The target was a PqqD family protein from Thermoprotei, possibly a single domain of it, and the binder was an antibody Fv. The site was a largely hydrophobic helical surface, bordered by loops carrying several glutamates and a lysine.

Target sequence: MISHDMKPLRQGEHVGMEGENYIVALSEEEAYALNPAAYYIWTLCDGVRTVNDIISKVASDLKLEVSEVESPVETIIEALFQAKLVTMGETGEEQRNIETESPDVESEEES

Starting Fv: VH: QVQLVQSGAEVKKPGSSVKVSCKASGGSFSTYSYHWVRQAPGQGLEWIGRILLLFGITNYNQKFKGRATITADKSTSTAYMELSSLRSEDTAVYYCARVAEFTSGLLGYWGQGTLVTVSS VL: QIQLTQSPSSLSASVGDRVTITCSASSSIKFLYWYQQKPGKAPKAWIYYAKNLASGVPSRFSGSGSGTDYTLTISSLQPEDFATYYCQQSSSSYFTFGGGTKVEIK

This is the structural model for those sequences.
């Protein structure tokens, strides 16, 4: 479950296209094909915008009510998070001061 | 370059339905919003609704809610508008249009129009 | 829903005249667009965001306005400008067109 106050930060690099899909690579061995909606939202995940800011921008950009895009935007961000294509910043300073602690197994360029 | 090609003219009886097609070419089909706009003879433009394929969302002018259905087929890059329970006042040219950019409300590309005539 | 009222509904002018048409919204809007339509043809995108000319639109056209009141101006009317002009807004999930202004050459 994603809090609207979290600030997702995109991971990886756009490296090409396959049809209408955007190929985003996390490494030489791990890449994902993002449909246009997922890619659009991934580009908005800049570590500064909250999830709520992203929802508002999508509504404004596409000329939709916030209520029409809230659920699909949340679903996409959660999918991006599960695929490690975004990390979620904690409120406050913890993201900038991250220390090696219990986290897991992935590299820490994100959190 | 972007092109929108619509199906041909239709003559319909009152109470029937019509489905107009709009085949898009020259760009990404799934990124953009597609709109339907009609114009009765000698009258102005009237917005019917749109389909935003990016999120699978449709919106309709309240006047047509319950009678208009907008759909799309990604495999053929074709948008459709179906209008049911036709009346003589539904006689119009029906246009499909695509936004100029996906973050814009400007209808930048228009089909040639499809005349639908409703008469007994 | 936001209503757009265009004025005048029609006008006649001579080549070289300065022509101004207006579009008034029932409540404040952020984005206003203009279209040109010639008889028997689909509309063409003409002005976006109130003041920006679409590709290929001659520089004698200009647009202005904000809030509820918008104008389209032709600084020196040419014979090819004979057409109907429509304003349109997109401030929510619903799009609205004005009733149109027909410009005729005397």

All structures and binding effects described here were computed, and none was measured. Numbering is sequential along each chain; antibody residues are marked VH or VL, and unmarked residues belong to the target.

In the starting model, VH Leu52, Leu54, Phe55 and Ile57 of CDR-H2 covered a patch that included Pro36, Ala37, Leu62 and Leu64. CDR-H1 hydrogen-bonded to Glu20, CDR-H3 lay against Tyr40, Asp61 and Leu62, and VL side chains gathered around Lys63. Each step was compared with the parent sequence, meaning the best design up to that point.

The first step, VH Ser104→Pro in CDR-H3, was predicted to weaken binding greatly. The serine had only grazed Asp61, yet with proline the Fv could not be placed reliably on the target. Proline restricts the backbone and removes its amide hydrogen, so it may have distorted the loop presenting VH Phe102 and Thr103.

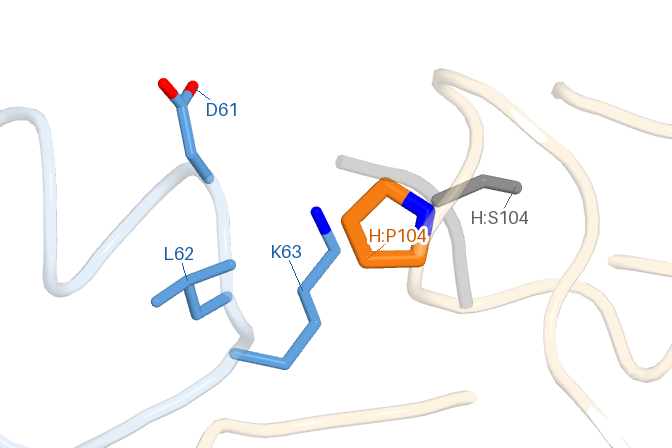
VH Ser104→Pro overlaid on the parent pose, with the old side chain in gray, the new one in orange, and target Asp61, Leu62 and Lys63 in blue. In every panel, a dashed line is a polar contact in that particular model; the discussion ignores those that don't recur across predictions.

With VH Leu54→Phe in CDR-H2, predicted binding was much weaker. Leucine had nestled against Pro36, Ala37 and Leu62, whereas the variant had no dependable binding pose. Both side chains are hydrophobic, which suggested that the larger, flat ring did not fit the available space.

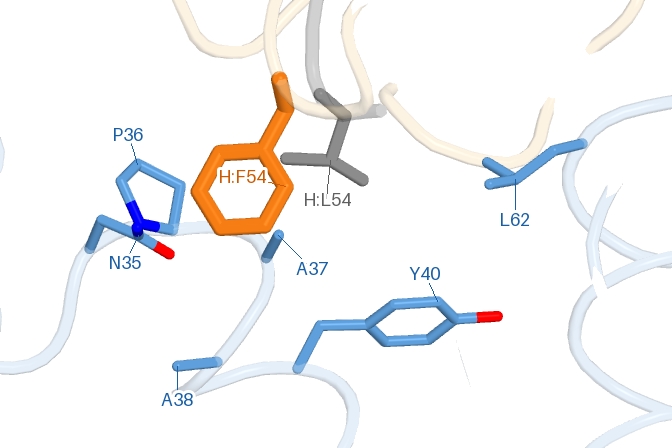
VH Leu54→Phe overlaid on the parent pose, near target Pro36, Ala37, Tyr40 and Leu62.

VL Ser93→Arg in CDR-L3 lowered predicted affinity. Serine had hydrogen-bonded to Glu68 and the backbone of Glu65; arginine formed salt bridges with both and leaned on Leu64. The pose shifted, however. VH Tyr32 reached Pro36 and VH Phe55 traded Ile76 for Val69 and Val73, while VH Leu54 left Ala37 and VH Asn59 lost its hydrogen bond to Glu68. Accommodating the long side chain apparently cost more than the charge pairing returned.

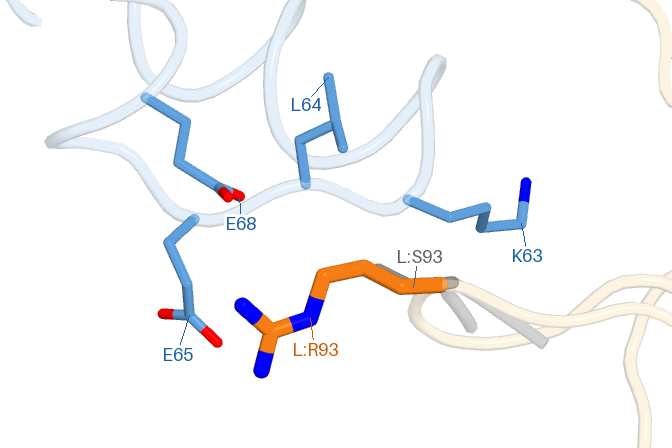
VL Ser93→Arg beside target Lys63, Leu64, Glu65 and Glu68, with the parent overlaid on the new pose.

VH Phe29→Tyr in CDR-H1 left predicted binding about the same. A backbone hydrogen bond to Glu20 gave way to a marginal contact, and VL Ser93 exchanged its hydrogen bonds to Glu65 and Glu68 for packing against Leu64. These differences seemed either minor or mutually compensating, and the edit was not kept.

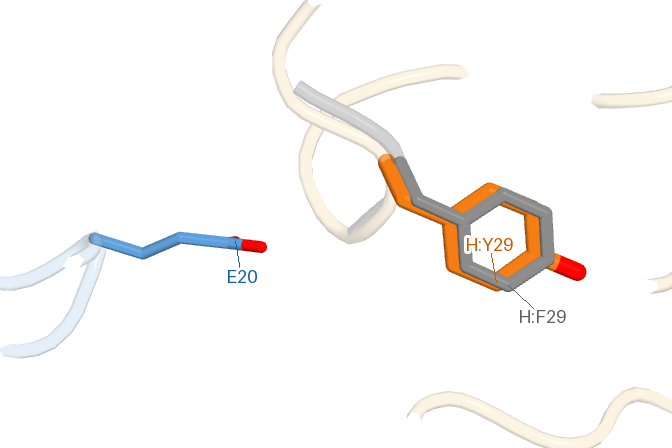
VH Phe29→Tyr beside target Glu20, with the parent overlaid on the new pose.

The modelled interaction became much weaker with VH Leu54→Val, and no convincing complex emerged. Valine is shorter than leucine and branches closer to the backbone, so it probably could not fill the space among Pro36, Ala37 and Leu62. Together with the phenylalanine result, this pointed to a narrow tolerance for size and shape.

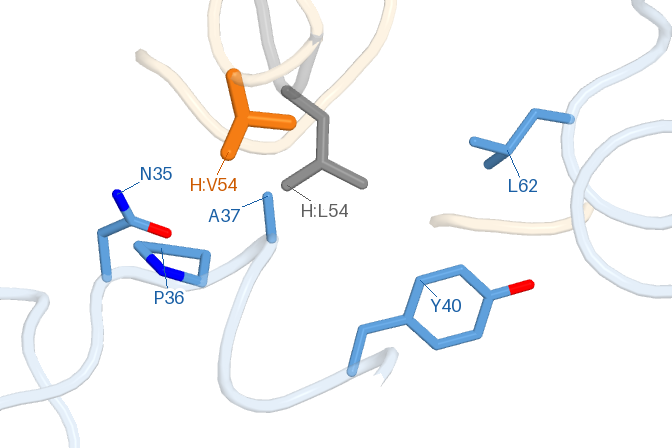
VH Leu54→Val overlaid on the parent pose, near target Pro36, Ala37, Tyr40 and Leu62.

VH Leu54→Asp was predicted to weaken binding sharply, again leaving the pose unresolved. A carboxylate would have to shed water to occupy leucine's nonpolar niche, with no obvious countercharge to repay it. All three replacements were consistent with a need for both leucine's shape and its hydrophobicity.

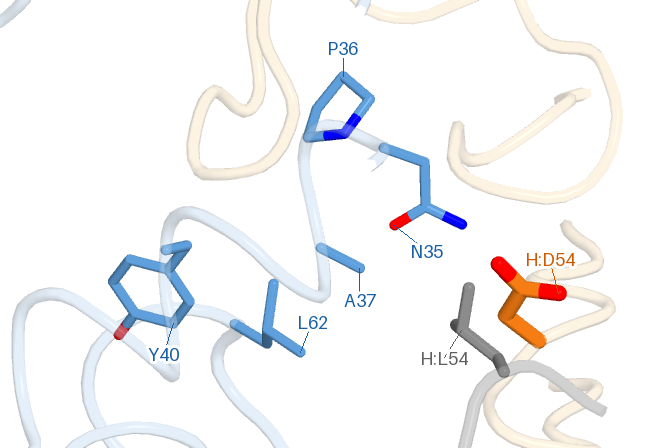
VH Leu54→Asp with target Asn35, Pro36, Ala37, Tyr40 and Leu62.

For VH Ser30→Arg in CDR-H1, predicted affinity was lower. Serine had hydrogen-bonded to Glu20, and although arginine could in principle pair with that carboxylate, the variant's placement was uncertain. A short hydroxyl side chain may have suited the spacing better.

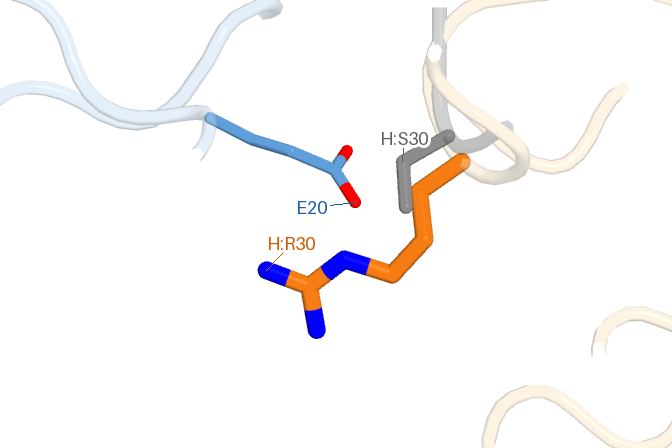
VH Ser30→Arg beside target Glu20.

VL Phe95→Glu in CDR-L3 weakened the modelled interaction. The ring had rested against Lys63, and the variant gave no trustworthy pose. Lysine has a long hydrocarbon stem beneath its charged tip, and losing aromatic packing there plausibly outweighed any attraction to glutamate.

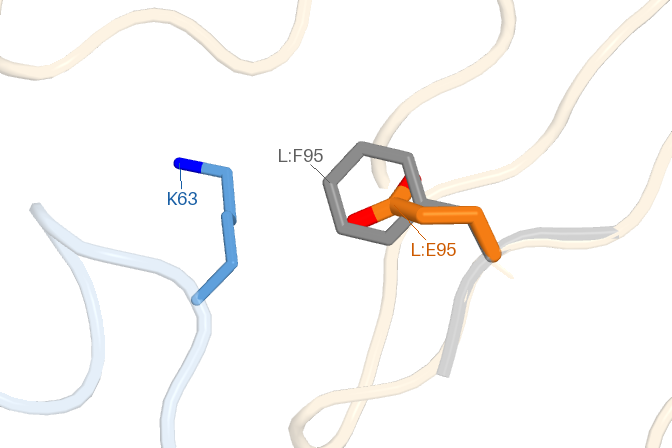
VL Phe95→Glu overlaid on the parent pose, beside target Lys63.

Next door, VL Tyr94→Leu made no appreciable difference to predicted affinity. Neither side chain touched the target consistently, which fitted a position contributing little to the interface. The parent sequence was retained.

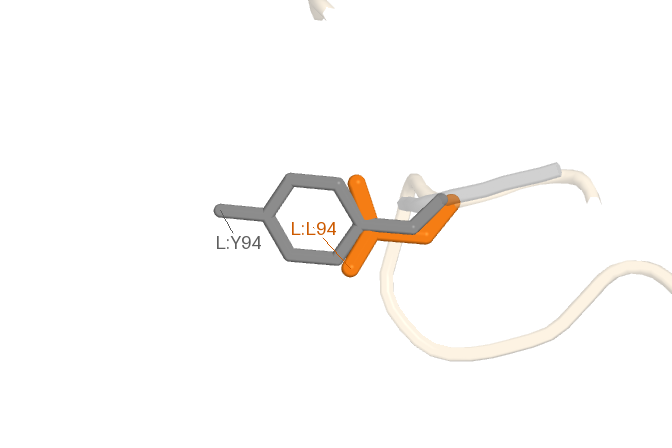
VL Tyr94→Leu, with no target residue near enough to be shown.

With VH Ser28→Tyr in CDR-H1, predicted binding was weaker. The serine had hydrogen-bonded to Glu20, and the tyrosine variant could not be positioned with confidence. Either the missing bond or the added bulk might have been responsible; this step alone could not separate them.

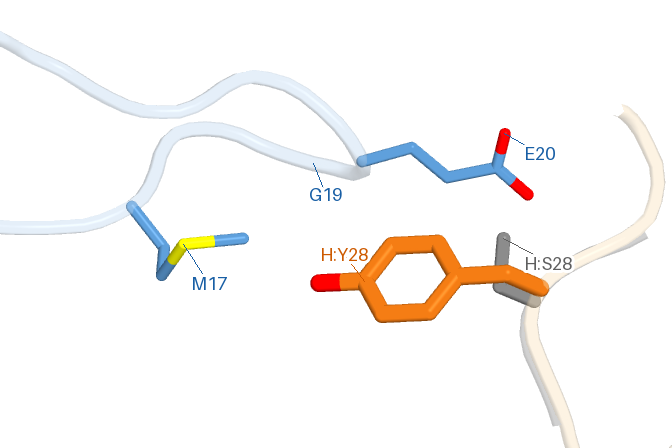
VH Ser28→Tyr overlaid on the parent pose, near target Met17, Gly19 and Glu20.

VH Gly56→Asp in CDR-H2 was predicted to strengthen binding and entered the parent sequence. Neither residue made a persistent contact with the target, so the contacts did not explain the gain. One possibility was that replacing a flexible glycine steadied the loop between VH Phe55 and Ile57.

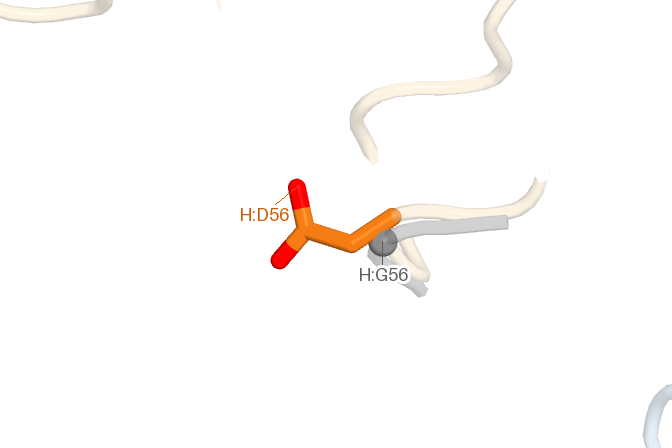
VH Gly56→Asp, with no target residue close enough to appear.

VL Ser90→Asp in CDR-L3 raised predicted affinity and was carried forward alongside VH Asp56. Serine had simply lain against Lys63; aspartate kept that contact and added a salt bridge. Lys63 lost its contact with VL Phe31 and a backbone hydrogen bond from VH Thr103, but the charge pair appeared to outweigh both. Unlike the acid at VL position 95, this one left the VL Phe95 ring in place.

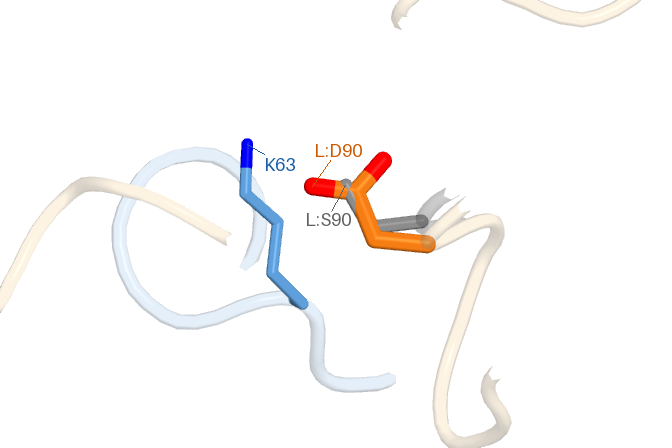
VL Ser90→Asp beside target Lys63.

On that background, VH Leu52→Val in CDR-H2 made the modelled interaction stronger and joined the parent sequence. Leucine had by then been packing only against Leu62, whereas valine engaged both Leu62 and Leu64. VH Ser30 also gained a backbone hydrogen bond to Glu20, and VH Arg50 settled against Lys63. The smaller side chain may have let the Fv seat more snugly.

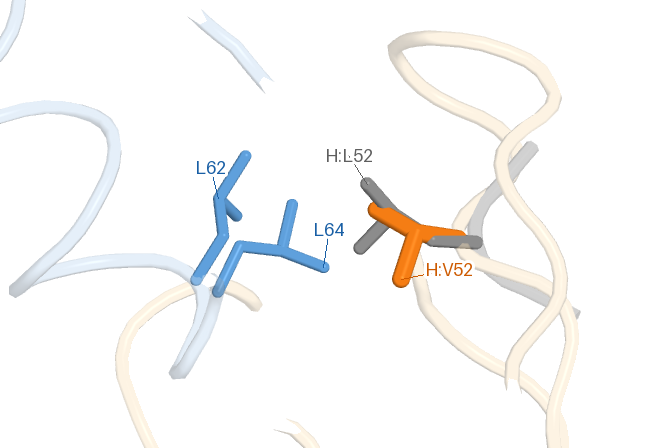
VH Leu52→Val with target Leu62 and Leu64.

Predicted binding was essentially unchanged by VH Thr31→Ser in CDR-H1. Both residues merely brushed Glu20 and Pro36, so the threonine methyl group seemed to contribute little. The edit was not carried forward.

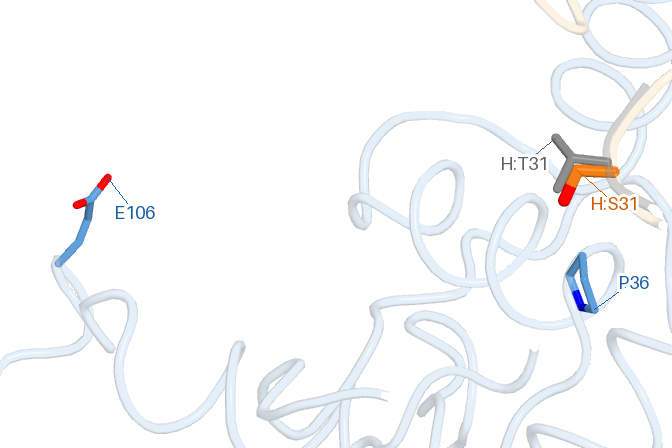
VH Thr31→Ser with target Pro36 and Glu106.

VH Ser28→Gly left predicted affinity about level and was not adopted. The hydrogen bond to Glu20 dwindled to a glancing contact, suggesting that it was dispensable. Bulk was therefore the likelier reason for the earlier tyrosine result, although the two edits had different parent sequences.

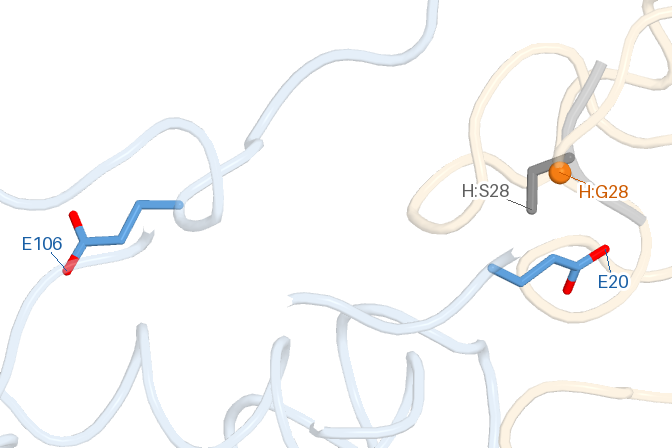
VH Ser28→Gly with target Glu20 and Glu106.

The best design overall was VH Leu52→Val + VH Gly56→Asp + VL Ser90→Asp. Its predicted binding was much stronger than that of the starting Fv, and its interface was modelled with confidence.

Final Fv: VH: QVQLVQSGAEVKKPGSSVKVSCKASGGSFSTYSYHWVRQAPGQGLEWIGRIVLLFDITNYNQKFKGRATITADKSTSTAYMELSSLRSEDTAVYYCARVAEFTSGLLGYWGQGTLVTVSS VL: QIQLTQSPSSLSASVGDRVTITCSASSSIKFLYWYQQKPGKAPKAWIYYAKNLASGVPSRFSGSGSGTDYTLTISSLQPEDFATYYCQQDSSSYFTFGGGTKVEIK

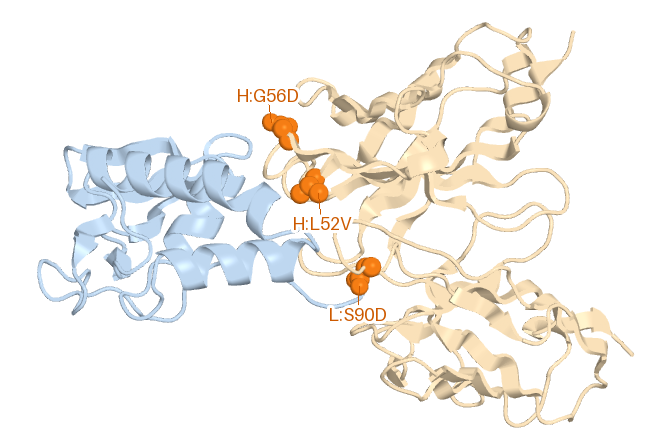
The whole final complex, with the target in pale blue, the Fv in pale orange, and VH Val52, VH Asp56 and VL Asp90 as orange spheres.

The predictions favored a closely fitted hydrophobic core around Leu62. VH Val52 and Ile57 covered Leu64, VH Leu54 and Phe102 met Tyr40 and Leu62, and VH Phe55 reached across Ala37, Ile41, Val58, Leu62, Pro72 and Ile76. Of these positions, only VH 52 and 54 were varied, with valine preferred at the former and leucine strongly preferred at the latter.

Around that core, the models favored an acid at VL 90 and an aromatic ring at VL 95 to hold Lys63, serine at VH 30 for Glu20, and serine at VL 93 for Glu65 and Glu68. A small residue suited VH 28, and aspartate was preferred to glycine at VH 56. The final model also placed VH Ala100, VH Leu106 and VL Tyr48 against Glu110, and VL Tyr49 against Glu109, though no step probed those positions. The predictions argued against proline at VH 104, resizing or charging VH Leu54, adding bulk at VH 28, and introducing arginine at VH 30 or VL 93, or glutamate at VL 95, merely because an opposite charge lay nearby.